Researcher: The target is a DUF2845 domain-containing protein from Alteromonadaceae, possibly just one domain of it: MRYFGVLFILFSLTAFAQDTNRVSNIKCKGGWVTSGTSKLEVISYCGQPKYTDVTSGDNMVKSEDLLYTIKRKDYIISFSNGKVVHMGTIK

The starting design is a minibinder of 89 residues: SLQFKILDLMWEMIDLVDKEYGGESDELIEAFEKFNNYLTAFMDGKASEEELRSAFKEYLSKVSKYPLKQIKKNIPKLKKLFEEFLASQ

Predicted starting complex, target first:
């Protein structure tokens, strides 16, 4: 009966890491960020990100994640080829 | 565009709640994010008008509990924008 906690944690971590709560539009001071917004526009609208991570950089295709905190929630904005392809929040 | 006018007014009302009541807007923000996602899904043909209306009504339910004059003023405006958006689809 001691293994159920470890197994549940592993499944939960995997689910949350791959399945951030999807957000279709994010409001920043300068405007709305949507799918297809350029990285330059995102930085212009939202300012400097709290954190940046390069998630895949092979084959000249740059994949980046930018983290912003808005209204006490963390939003991850994910880019492919300099365009927003996914946005999500961690509750 | 009408969808962003709707989202702007909804966000403005969240800001009003945050300013007056601090962090007690979490349920309202959650209802907004649900509507936000259903709006995009509806425009993509992946959600029904009924589903979008349900999410809109849920947001209205949460925001209307706050006794703020500007919220009372903005609710009819928001309803009008939403119906105009649906009519334009």
């Amino acid at each position: 009966m001691r293994y159920f906690g470890v197994l549940f944690i592993l499944f939960s971590l995997t689910a949350f890491a791959q399945d951030t709560n999807r957000v279709s539009n994010i409001k920043c001071k300068g405007g709305w960020v949507t799918s297809g917004t350029s990285k330059l526009e995102v930085i212009s609208y939202c300012g400097q990100p709290k954190y940046t991570d390069v998630t895949s950089g092979d084959n000249m295709v740059k994949s980046e994640d930018l983290l912003y905190t808005i209204k006490r929630k963390d939003y991850i904005i994910s880019f492919s080829n300099g365009k927003v392809v996914h946005m999500g929040t961690i509750k | 565009s009408l969808q962003f006018k709707i989202l702007d007014l909804m966000w403005e009302m969240i800001d009003l709640v945050d300013k007056e009541y601090g962090g007690e807007s979490d349920e309202l923000i959650e209802a907004f994010e649900k509507f936000n996602n259903y709006l995009t899904a509806f425009m993509d043909g992946k959600a029904s008008e009924e589903e979008l209306r349900s999410a809109f009504k849920e947001y209205l339910s949460k925001v209307s509990k706050y006794p703020l004059k500007q919220i009372k003023k903005n609710i009819p405006k928001l309803k009008k924008l939403f119906e105009e958006f649906l009519a334009s689809q």

How does it sit on the target?

Modeller: The structures and binding effects are all computed rather than measured, so they may be mistaken. The binder uses two helices. On helix 1, F4 and L7 lie against target W32, W11 rests on target K27, I70 and K71, and D8, D15 and D18 form salt bridges with basic target residues. On helix 2, F32 also meets target W32, I29 and E33 reach target K73, and N36, N37 and T40 hydrogen-bond to the target loop spanning R22 to N25.

Researcher: What happens with the binder mutations W11A, I14F, G23Q and E30D?

Modeller: That candidate comes out far behind in the prediction, with no reliable placement. Alanine removes the broad ring that covered target K27, I70 and K71, while phenylalanine enlarges a side chain beside that same K71. Losing the tryptophan is a plausible cause, but it isn't isolated.

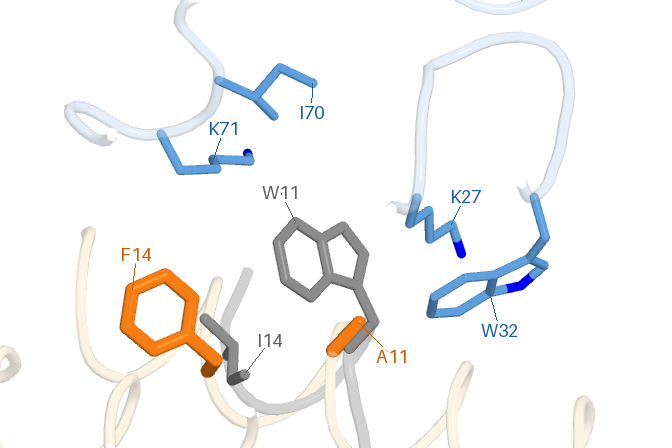
W11A and I14F near target K27, W32, I70 and K71, with old side chains gray, new ones orange and target residues blue. Each close-up shows one of several predicted models, with close polar atoms joined by dashes; the description keeps to bonds found in a majority of the models.

Researcher: And G22R with F32M?

Modeller: Predicted affinity decreases. Methionine loses the contact that binder F32 made with target W32, and the new loop arginine puts a positive charge near target R72. Lost aromatic packing and repulsion could each contribute.

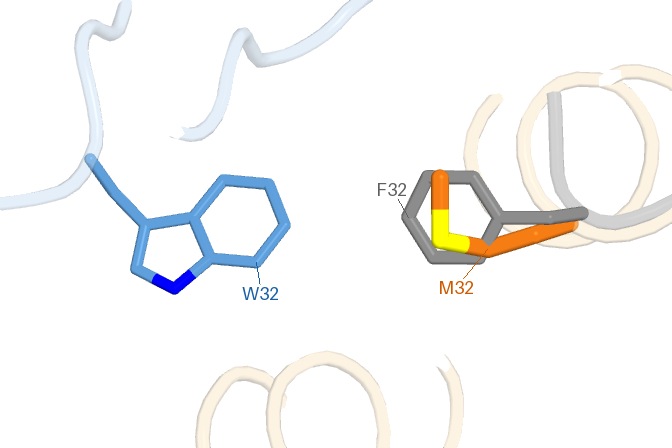
F32M beside target W32.

Researcher: What about D26E and L52V?

Modeller: They bring a predicted gain, and this candidate becomes the running best. The contacts don't explain it. Binder D26 only grazed target R72, the glutamate has no lasting partner, and position 52, on helix 3, has none before or after.

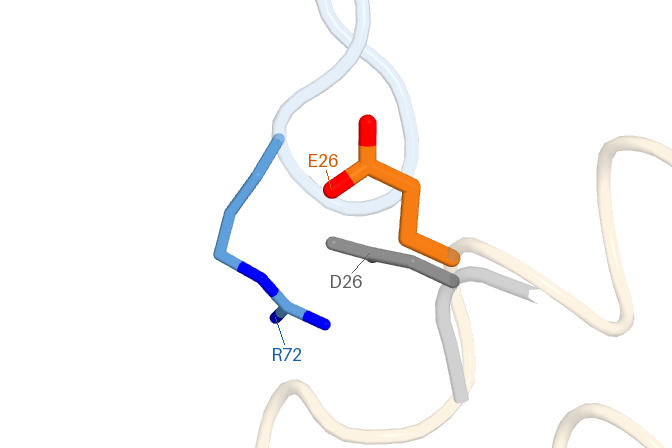
D26E shown with target R72.

Researcher: On that background, how do F4W and F32L fare?

Modeller: The modelled interaction gets much weaker. Tryptophan meets target N25, W32 and T34, as binder F4 does in the running best, but leucine loses touch with target W32. Both replacements of binder F32 give up that contact, suggesting its ring matters, though neither comes alone.

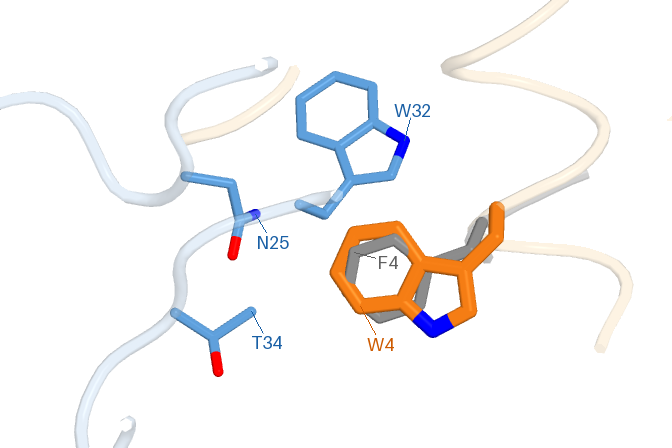
F4W with target N25, W32 and T34.

Researcher: What does N36K do by itself?

Modeller: It causes a large predicted loss. The asparagine on helix 2 hydrogen-bonded to both the backbone and side chain of target N25, and with lysine the binder has no dependable docking position. A long, charged side chain probably fits poorly so close to the target loop.

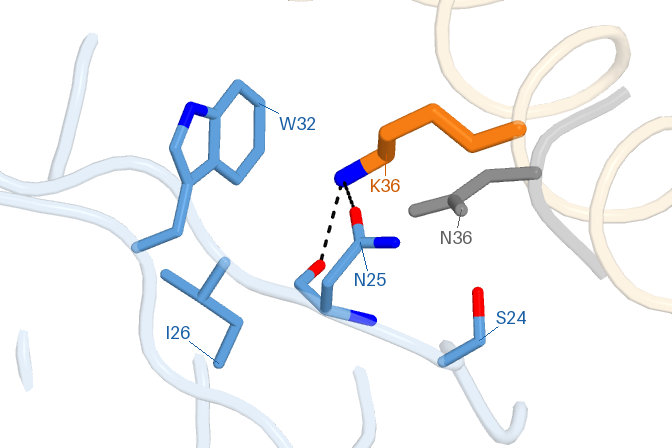
N36K among target S24, N25, I26 and W32.

Researcher: Suppose Q3L, L7Y, I14V and I29V go in together?

Modeller: They are expected to hurt badly. Tyrosine at 7 keeps target W32 but loses N25, and position 3 gives up its faint touch there. Valine at 14 still meets target K71, whereas valine at 29 retains only target K73. The salt bridge from binder E33 also disappears, so the blame could lie on either helix.

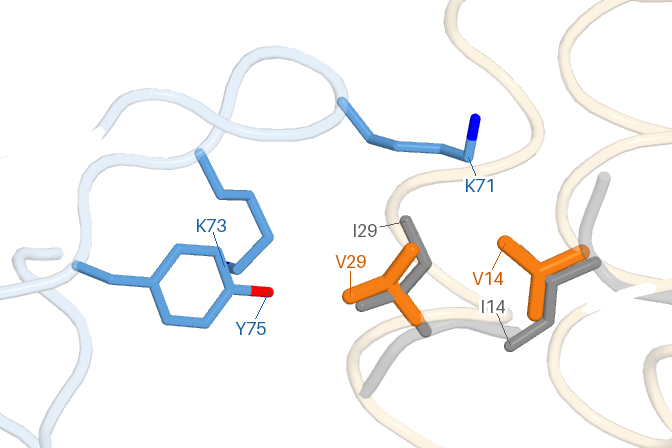
I29V and I14V with target K71, K73 and Y75.

Researcher: And N37D alone?

Modeller: Predicted affinity decreases sharply. Aspartate keeps the hydrogen bonds to target S24 but loses the one to the backbone of target R22, and binder N36 lets go of the target N25 backbone. Asparagine's amide can donate a hydrogen bond and aspartate's carboxylate cannot, which likely explains why such similar shapes behave so differently.

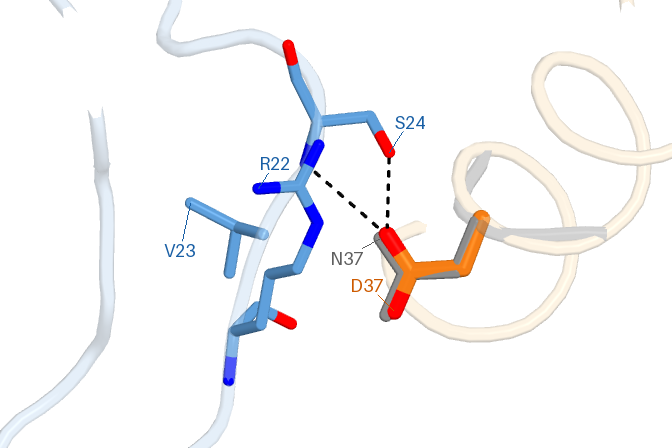
N37D alongside target R22, V23 and S24.

Researcher: How about L7F with I29S?

Modeller: This candidate falls behind in the prediction. Phenylalanine keeps leucine's partners, target N25 and W32. Serine trades packing against target K71 and K73 for a hydrogen bond to the latter, and binder I14 loses target K71 too. Thinner packing around those lysines may be the cost.

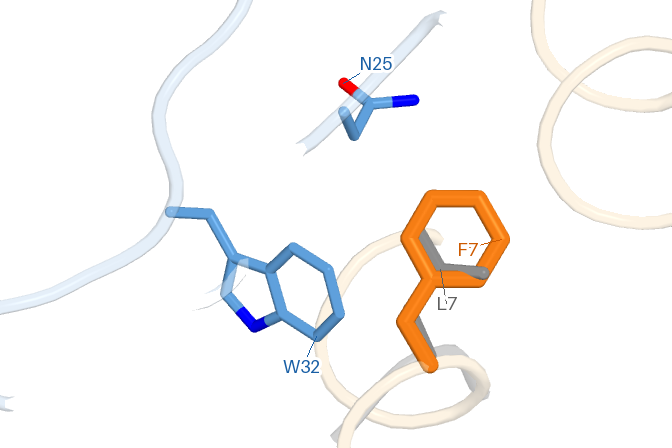
L7F next to target N25 and W32.

Researcher: What follows from D8Q, D15W, G23E and E30Y?

Modeller: A large predicted loss, with no trustworthy bound arrangement. Binder D8 paired with target K27 and hydrogen-bonded to target W32, while binder D15 paired with target K71. Neutral replacements cannot make those salt bridges, which probably matters more than the changes at 23 and 30, where contact was marginal.

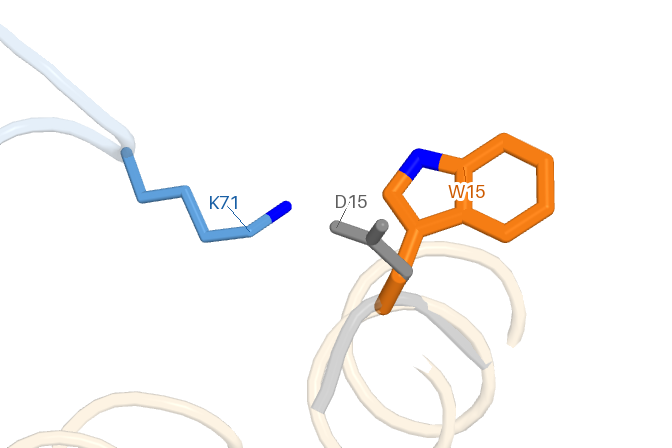
D15W near target K71, with the variant laid onto the earlier design's pose.

Researcher: What does E33L do?

Modeller: The modelled interaction gets stronger, and E33L joins the running best. Glutamate touched target V23, made a salt bridge with target K73 and hydrogen-bonded to target Y75. Leucine gives up the polar links and packs against target V23 and K73, while binder E30 takes over the salt bridge. Lysine has a long hydrocarbon stem, so the binder may now satisfy both stem and charged tip.

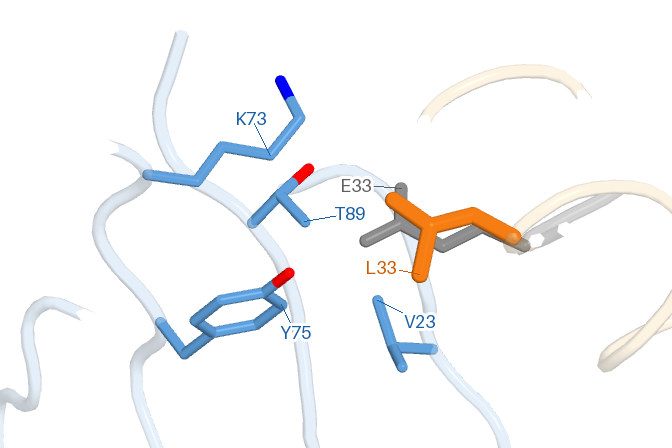
E33L amid target V23, K73, Y75 and T89.

Researcher: With that in place, what about E30D?

Modeller: Predicted affinity is essentially unchanged, so binder E30 stays. Aspartate makes the same salt bridge with target K73, suggesting that either length of acid serves here.

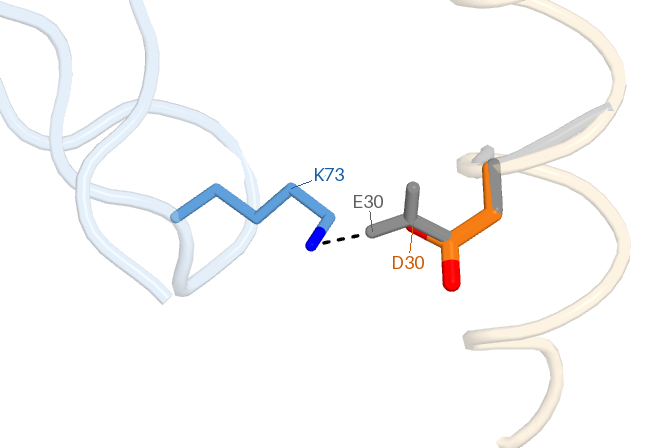
E30D beside target K73.

Researcher: And Q3A, F4L, D18M and I29A together?

Modeller: The candidate ends up far behind in the prediction. Leucine at 4 keeps target W32 but loses N25 and T34. Methionine at 18 forfeits the salt bridges to target K71 and R72, alanine at 29 scarcely reaches target K73, and position 3 stops brushing target N25. Packing and charge pairing diminish together, so their effects can't be separated.

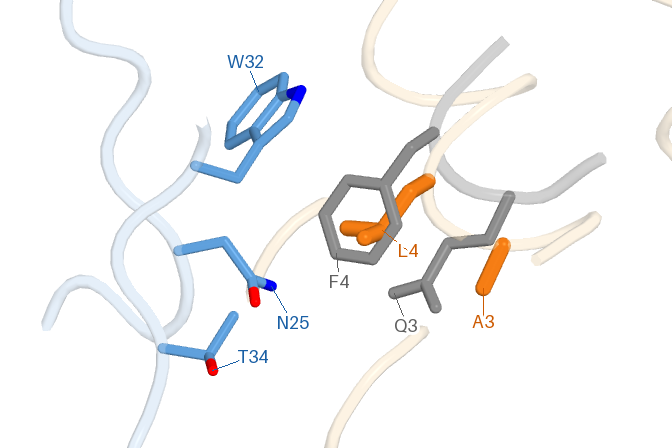
F4L and Q3A with target N25, W32 and T34.

Researcher: What if the only mutation is I29T?

Modeller: The prediction stays about level, and the running best stands. Threonine keeps the packing against target K73 and drops that against target K71. The latter contact therefore looks dispensable, which cautions against blaming it for the earlier losses.

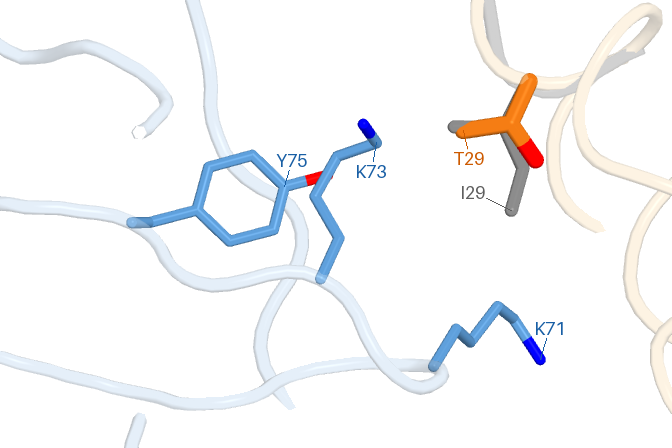
I29T near target K71, K73 and Y75.

Researcher: How do G23K, E26D, I29L and N36S fare?

Modeller: Predicted affinity increases, and all four are carried forward. At the start of helix 2, lysine lies against target R72, which glycine hardly reached, and the restored aspartate at 26 now forms a salt bridge with it. Leucine at 29 keeps only target K73. Serine at 36 loses the backbone bond to target N25 but still hydrogen-bonds to its side chain. Closer engagement of target R72 may drive the gain, though no mutation is isolated.

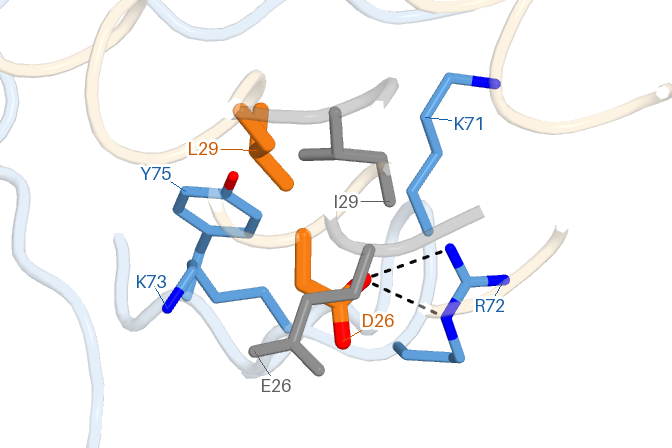
I29L and E26D with target K71, R72, K73 and Y75.

Researcher: What about L7M, E30R, F32Q and A47Y?

Modeller: The modelled interaction becomes far weaker, and no convincing complex emerges. Arginine puts a positive charge where an acid paired with target K73, glutamine removes the ring against target W32, and methionine replaces a leucine that met target N25 and W32. Any of these might contribute. Loop position 47 had no stable contact to lose.

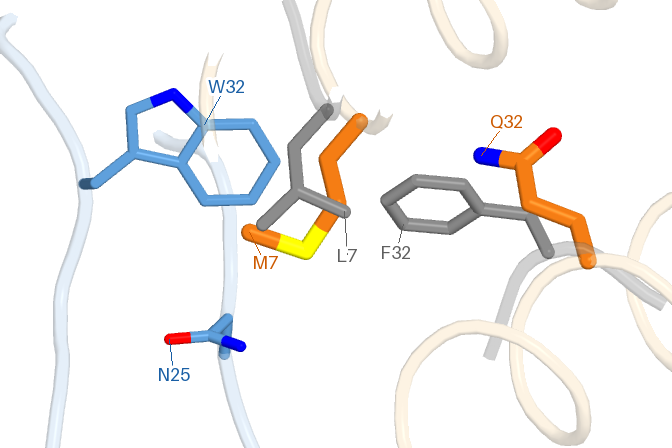
L7M and F32Q near target N25 and W32.

Researcher: Does K46W change anything?

Modeller: There is no appreciable predicted change, and it isn't kept. Neither lysine nor tryptophan in this binder loop holds on to the target, so the added ring apparently has nothing to pack against.

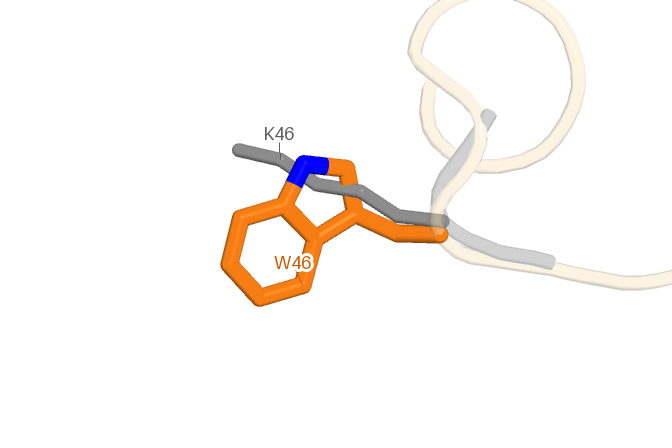
K46W, with no target residue close enough to draw.

Researcher: And I6V?

Modeller: It comes out about even in the prediction, so isoleucine stays. Although position 6 is on helix 1, neither side chain engages the target consistently, which probably makes the trim harmless.

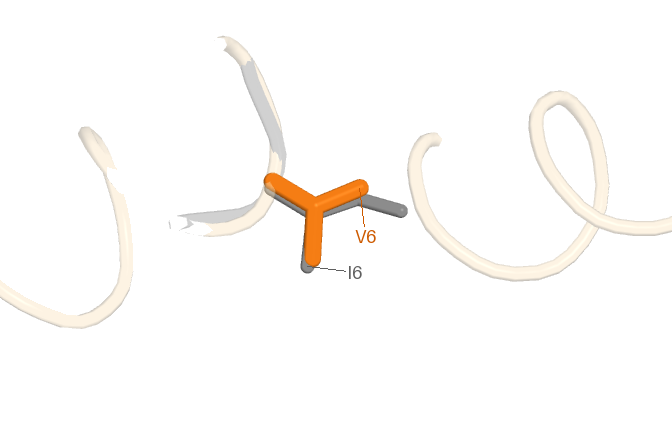
I6V, with no target residue near enough to show.

Researcher: Which design is best overall?

Modeller: The one carrying G23K, I29L, E33L, N36S and L52V, with position 26 back at its original aspartate. It comes out far ahead of the start in the prediction, with a confidently modelled interface: SLQFKILDLMWEMIDLVDKEYGKESDELLEAFLKFSNYLTAFMDGKASEEEVRSAFKEYLSKVSKYPLKQIKKNIPKLKKLFEEFLASQ

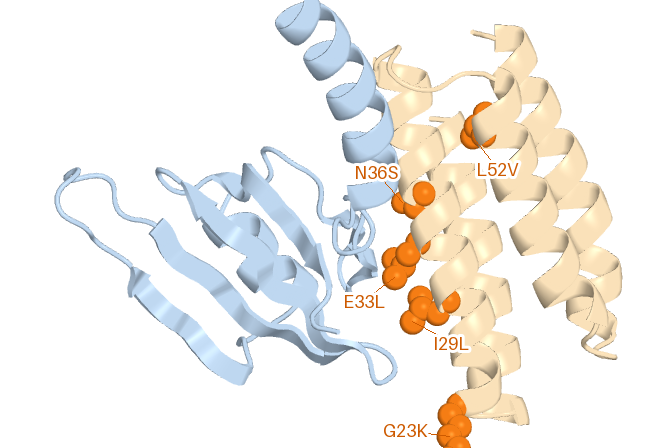
The whole final complex, with the target pale blue, the binder pale orange and side chains that differ from the start as orange spheres.

Researcher: So what does this target want from a binder?

Modeller: The predictions favor a hydrophobic cluster around target W32, built from binder F4, L7, W11 and F32, with acids facing the target's basic residues. Binder D8 pairs with target K27, binder D15 and D18 with target K71, binder D18 and D26 with target R72, and either acid at 30 with target K73. Much of that evidence comes from combined mutations.

Single mutations speak more directly. They favor leucine over glutamate at binder position 33, at least with an acid nearby at 30, and asparagine over aspartate at 37. Position 36 appears to suit a small polar side chain that can reach target N25, and lysine there is strongly disfavored. Position 29 accommodates isoleucine, threonine or leucine, each packing against target K73, while the changes at 6 and 46 make little difference. The predictions argue against stripping the aromatic rings, neutralizing helix 1's interface acids or placing arginine beside the target's positive charges.